# Side-chain replacements in a minibinder for an ArsD family protein

The target is an arsenic metallochaperone ArsD family protein from Thermoplasmata.

Target sequence: MDFDMTVYESEAARSRDPADTERFERSYEALAAAGIGIRRVMCASAEDLGDGEAASIVAKQGMDALPICEYQGVDISVGQYPSDQDLADFLDVPDGVLSVDRSKPPAMGNDIQPACACRPVR

Starting binder: SERKRIIRDIMRVVRRRLREIEEYIEAGNYEDIYEEDERHGFYFDVEWDPEERKFRVYAEYEGEAYKFNAKDRYELAYLMFRYLKGVLR

All structures and binding outcomes here come from predictions, not measurements.

## Y43→D + F81→Y + Y83→F

With Y43→D + F81→Y + Y83→F, the binder is predicted to bind worse than the starting design. Originally, Y43 on its second strand lies against target R119. On its second helix, F81 meets target Y71, V74 and F90, and Y83 meets target M108 and I112. No reliable complex emerges to show which replacement matters, and the start remains the working design.

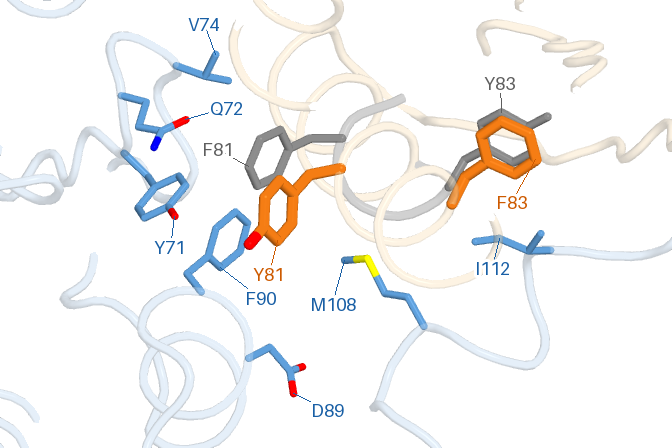
F81→Y and Y83→F near target Y71, V74, F90, M108 and I112, with old side chains gray, new ones orange and target residues blue. In every panel, a dashed line is a polar contact in that particular model; some don't hold up in repeat predictions, and the text doesn't count them.

## D45→W

D45→W leaves predicted binding about the same and is not kept. On the binder's second strand, aspartate touches target P120 and forms a salt bridge with target R122. Tryptophan retains only the P120 contact, so the bridge appears dispensable, or else the larger ring compensates.

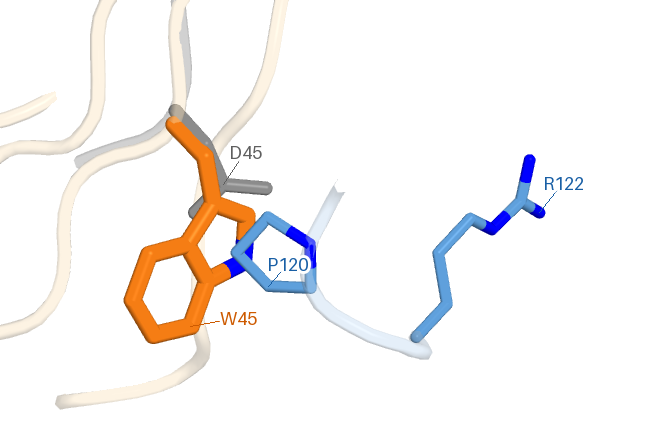
D45→W with target P120 and R122.

## M11→K + R15→N + E60→A

The M11→K + R15→N + E60→A design is predicted to bind far worse and is dropped. On the binder's first helix, M11 grazes target V74 and R15 hydrogen-bonds to the backbone of target Q72. Binder E60, on the third strand, pairs with target R119. Losing these polar links or placing a charge beside valine could be responsible, but the new arrangement is too uncertain to tell.

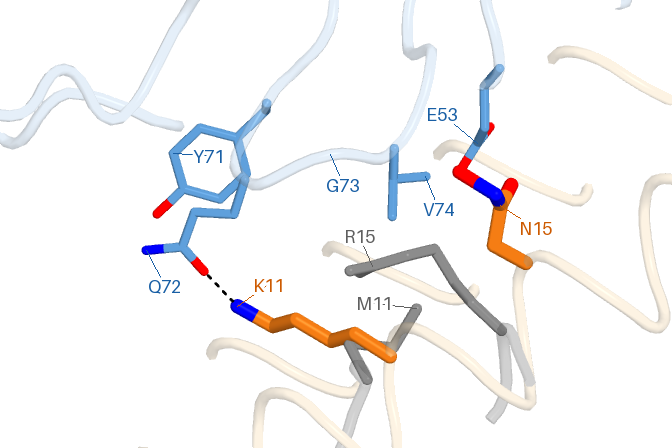
R15→N and M11→K with target Q72, G73 and V74.

## D45→Y + R73→L

Predicted binding is far worse for D45→Y + R73→L, which yields no dependable complex and is discarded. Leucine cannot reproduce the salt bridge to target E53 or the hydrogen bond to target S56 made by R73 on the binder's second helix. Since position 45 tolerates tryptophan, R73→L is the likelier cause, though it is not tested alone.

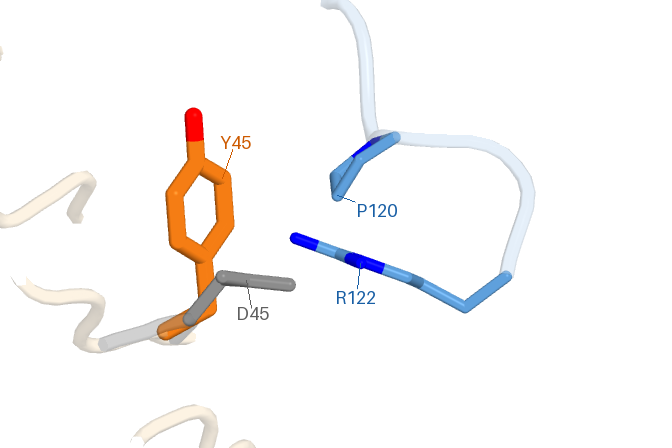
D45→Y with target P120 and R122.

## Y74→M + L79→A + R82→K

Together, Y74→M + L79→A + R82→K make little difference to predicted binding, and the working design stays. All lie on the binder's second helix. M74 exchanges target S56 and I57 for D75, V78 and M108, while A79 touches target N110 instead of I112. K82 keeps the salt bridge to target D89 but loses that to D86. New contacts may offset the lost ones.

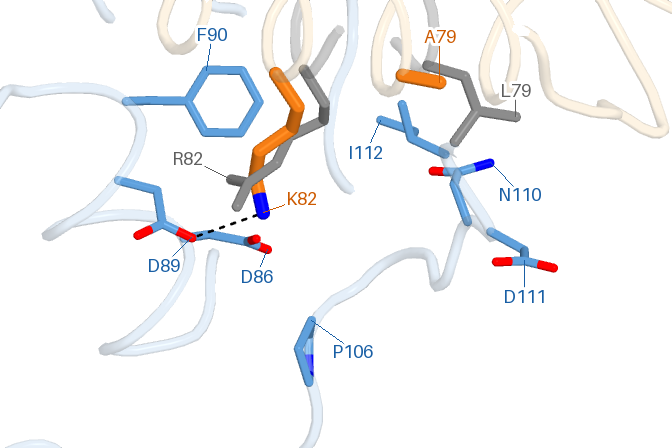
R82→K and L79→A with target D86, D89, F90, N110 and I112.

## E22→L + F81→K

The binder carrying E22→L + F81→K is predicted to bind far worse and is set aside. Leucine removes the first helix's salt bridge to target K60, and lysine puts a charge where phenylalanine meets target Y71, V74 and F90. Either could be costly, and there is no trustworthy model to separate them.

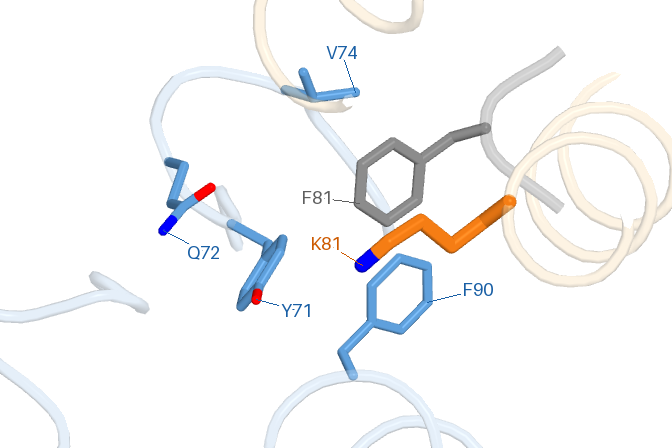
F81→K with target Y71, V74 and F90.

## Y78→L

On its own, Y78→L is predicted to bind worse, so tyrosine stays. Y78, on the binder's second helix, rests against target I76 and F90, whereas leucine reaches only F90. Binder Y83 also loses target I112. A side chain long enough to reach I76 may matter here.

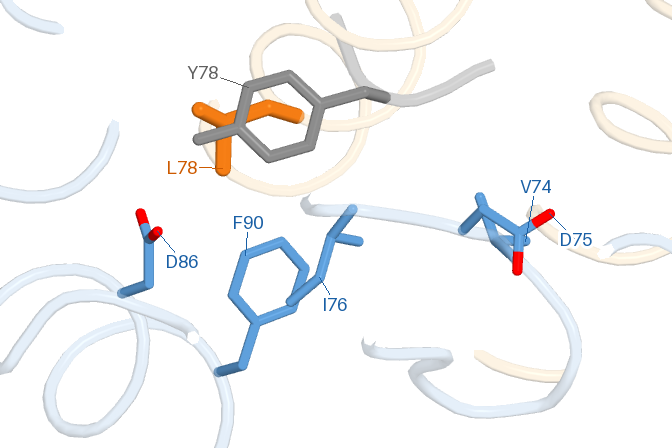
Y78→L with target I76 and F90.

## E36→G + L79→E

E36→G + L79→E is predicted to bind worse and is not adopted. Glycine removes the first strand's salt bridge to target R119, although binder E38 takes up that partner. Position 79 trades nonpolar contact with target I112 for a negative charge near target D111, which probably repels it.

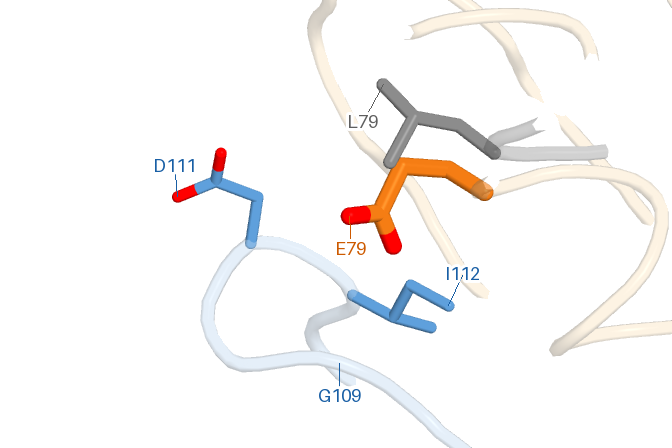
L79→E with target D111 and I112.

## D45→W + F68→H + Y78→K

With D45→W + F68→H + Y78→K, the binder is predicted to bind better, and this becomes the working design. K78 keeps the contacts with target I76 and F90 and adds a salt bridge to target D86. Lysine's hydrocarbon stem and charged tip plausibly suit this mixed surface.

H68, on the binder's fourth strand, leaves target I112 for M108 and hydrogen-bonds to the backbone of target A107 and G109. W45 touches target P120 and V121. The binder also shifts, losing its bridges to target E53 from R19 and to target K60 from E22, so no single replacement can be credited.

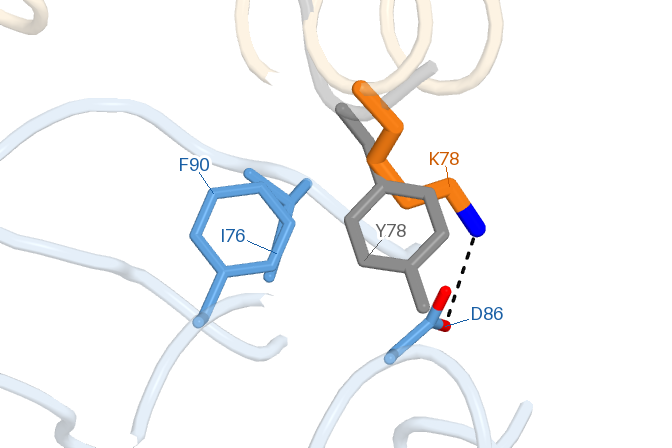
Y78→K with target I76, D86 and F90, the old binder overlaid on the new pose.

## Y43→Q + F81→M

The prediction for Y43→Q + F81→M is worse binding, and neither is kept. Glutamine loses the tyrosine's contact with target R119. Methionine touches target Y71, V74 and F90, where F81 now touches only F90, but the binder moves and its Y58 leaves target P120. The added contacts apparently fail to cover the losses.

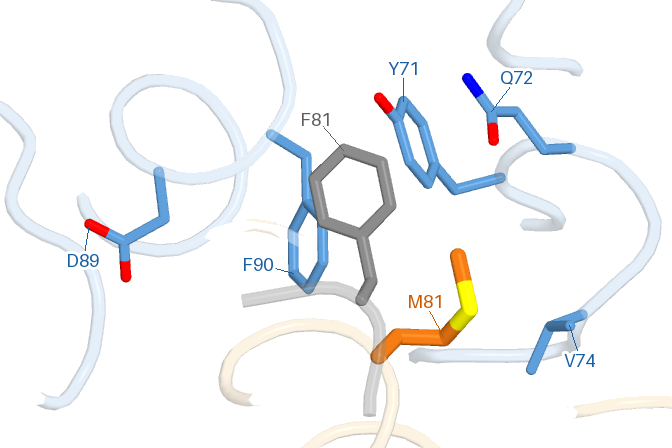
F81→M with target Y71, V74 and F90.

## R73→Q + F81→E

R73→Q + F81→E is predicted to bind far worse, with no credible placement on the target, and is dropped. Glutamine lacks the charge to pair with target E53. Glutamate replaces a ring against target F90 with an acid near target D89. Both seem unfavorable on this acidic face.

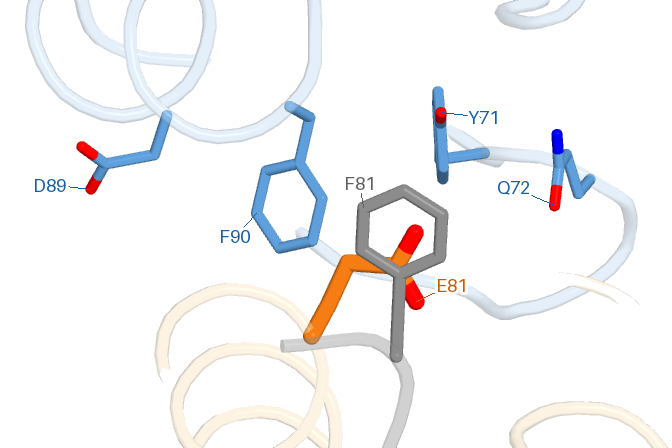
F81→E with target Y71, D89 and F90.

## R15→K + P50→V

The R15→K + P50→V design is predicted to bind better and becomes the working design. K15 stays against target V74 but lacks arginine's hydrogen bond to the target Q72 backbone. Binder position 50, in a loop, makes no stable target contact before or after. Binder E31 gains a salt bridge to target R122, but the replaced residues' own contacts do not explain the gain.

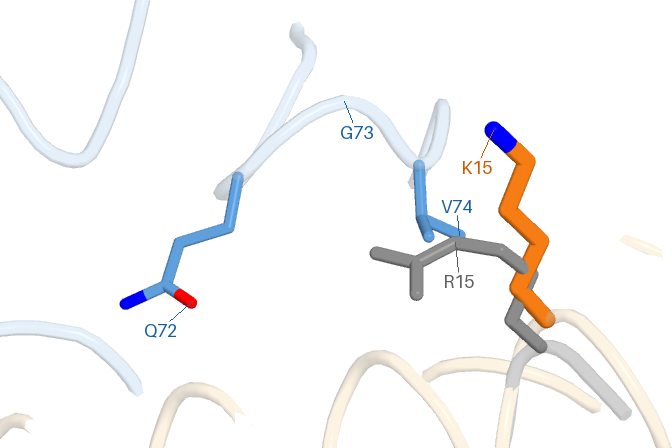
R15→K with target Q72, G73 and V74.

## R3→L + Y58→D + F81→T

For R3→L + Y58→D + F81→T, the binder is predicted to bind worse, and the working design is unchanged. L3, on the first helix, loses a salt bridge to target D92. D58, on the third strand, gives up tyrosine's hydrogen bonds to the backbone of target A117 and C118 and its packing with R119 and P120. In the shifted complex, T81 adds target Y71 to F90, seemingly too little to compensate.

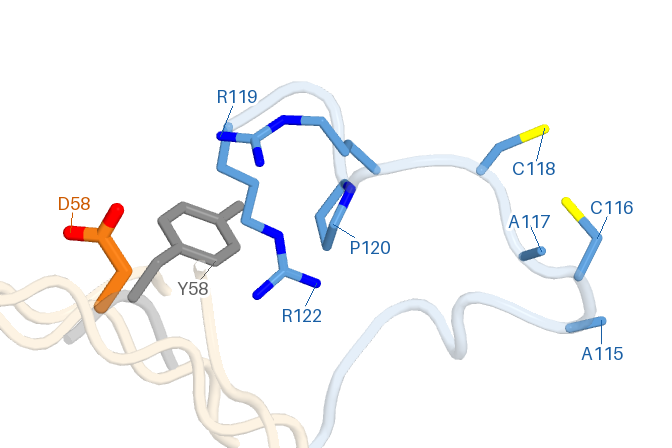
Y58→D with target A117, C118, R119 and P120.

## Y24→E

Y24→E alone is predicted to bind better and is carried forward. Neither side chain at this position on the binder's first helix holds a target contact, so the effect is presumably indirect. Along that helix, R19 regains target E53, E26 pairs with target K60, and K15 hydrogen-bonds to the target G73 backbone, while I7 and M11 leave target Y71.

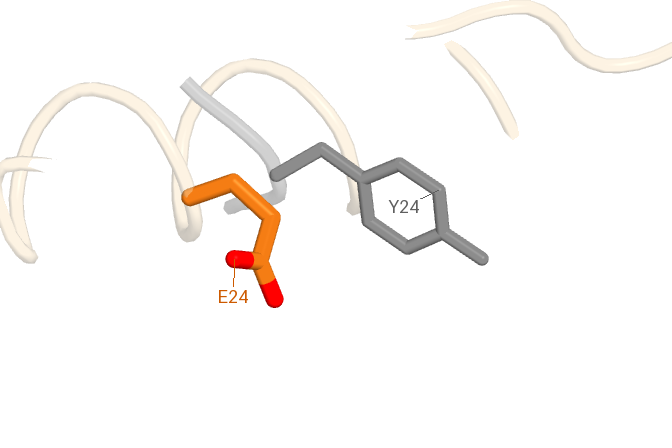
Y24→E, the old binder overlaid on the new pose, with no target residue close enough to draw.

## E26→S + A65→N + H68→D

Combining E26→S + A65→N + H68→D gives a binder predicted to bind far worse, which is discarded. Serine loses the salt bridge to target K60. On the fourth strand, N65 brushes target A117 instead of I112, and D68 only skims target A107 and M108, where H68 now has no lasting contact. The binder shifts, and its K15 and R19 lose their polar links, suggesting a loosened first helix.

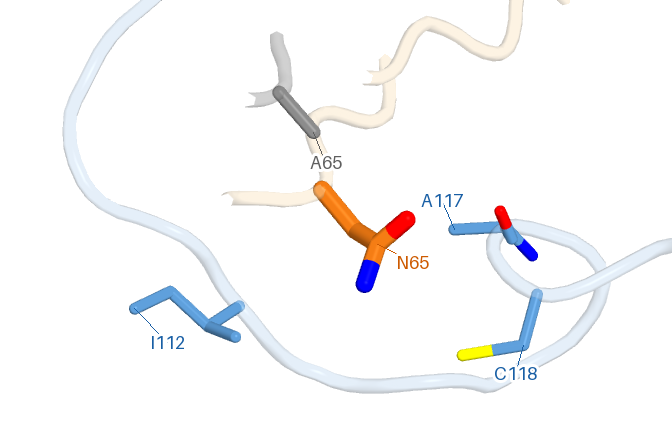
A65→N with target I112 and A117.

## K78→W + F81→Y

Far worse binding is predicted for K78→W + F81→Y, and the working design stands. Tryptophan cannot form the salt bridge to target D86. Tyrosine adds a hydroxyl where F81 now nestles among target Y71, Q72, V74, I76 and F90. Crowding is possible, but the complex is too uncertain to confirm it.

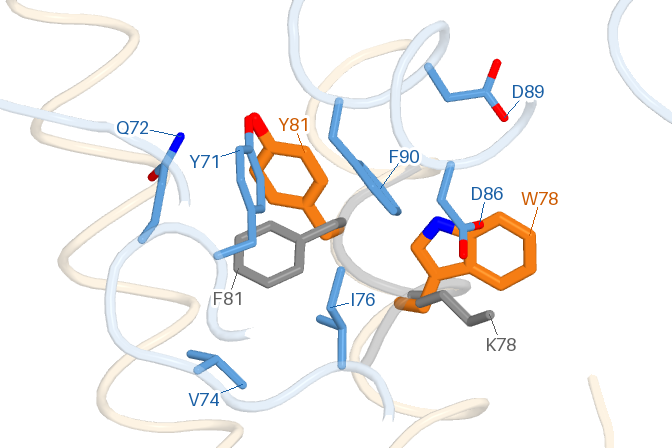
F81→Y and K78→W with target Y71, V74, I76, D86 and F90, the variant overlaid on the earlier design's pose.

## H68→I

The single replacement H68→I is predicted to bind far worse and is not kept. Unlike histidine, isoleucine contacts target I112, and binder A65 gains backbone hydrogen bonding with target A115. However, the binder shifts, and its Y74 and F81 both leave target I76. The new strand contacts may come at the second helix's expense.

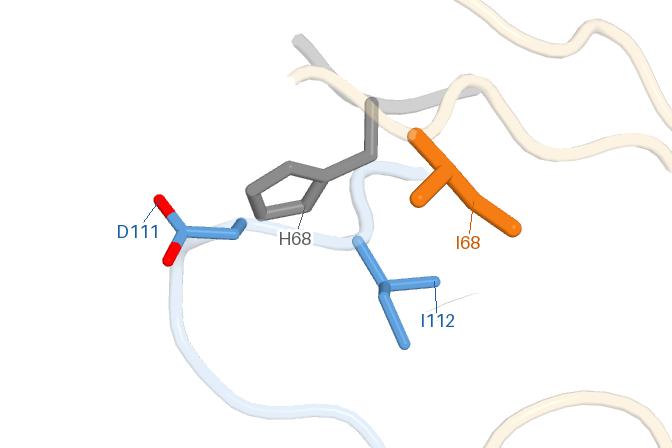
H68→I with target D111 and I112, the old binder overlaid on the new pose.

## H68→M

With H68→M, predicted binding is essentially unchanged, and histidine stays. Methionine also reaches target I112, and binder A65 again pairs with target A115. Binder Y74 loses target S77, but the contacts with I76 survive. Flexible methionine may fit without displacing the helix as branched isoleucine appears to.

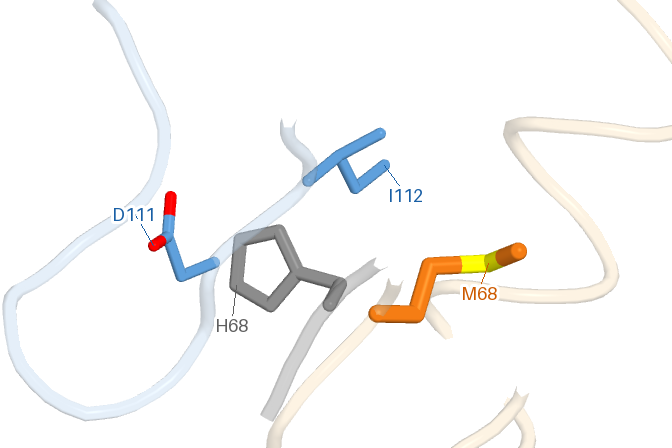
H68→M with target D111 and I112, the old binder overlaid on the new pose.

## The final design and what the target favors

The best design carries R15→K + Y24→E + D45→W + P50→V + F68→H + Y78→K. It is predicted to bind far better than the start, with a confidently modelled interface.

Final binder: SERKRIIRDIMRVVKRRLREIEEEIEAGNYEDIYEEDERHGFYFWVEWDVEERKFRVYAEYEGEAYKHNAKDRYELAKLMFRYLKGVLR

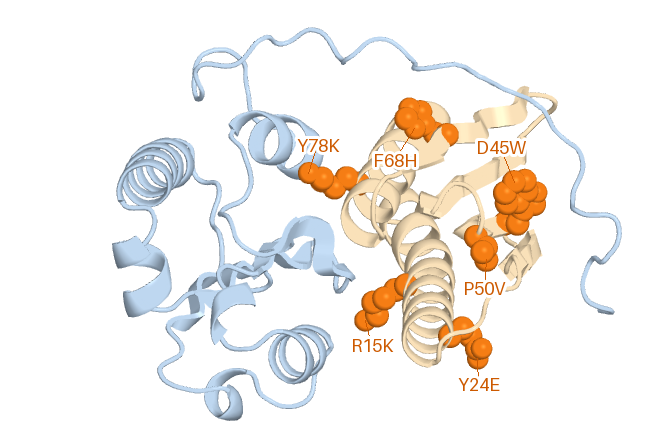
The final complex, with the target pale blue, the binder pale orange and side chains that differ from the start as orange spheres.

The predictions favor a second binder helix that combines aromatic packing with positive charge. Binder F81 covers target Y71, V74, I76 and F90, and binder Y74 lies against target I57 and D75 through V78. Around them, long basic side chains meet target acids: R73 with E53, K78 with D86, R82 with D86 and D89, and K85 with D92. The first helix contributes M11 and K15 against target V74, and salt bridges from K4, R19 and E26 to target D4, E53 and K60, respectively. On the binder's sheet, Y43 rests against target R119.

The predictions disfavor leucine at binder position 78 and isoleucine at 68. Every design that replaces binder F81, R73 or Y43, or puts an acid at 79, is also predicted to bind worse, although those replacements always come with others. Extra contacts with the target's C-terminal loop are not enough for a predicted gain, and the modelled complexes favor keeping the second helix seated on target I76 and F90.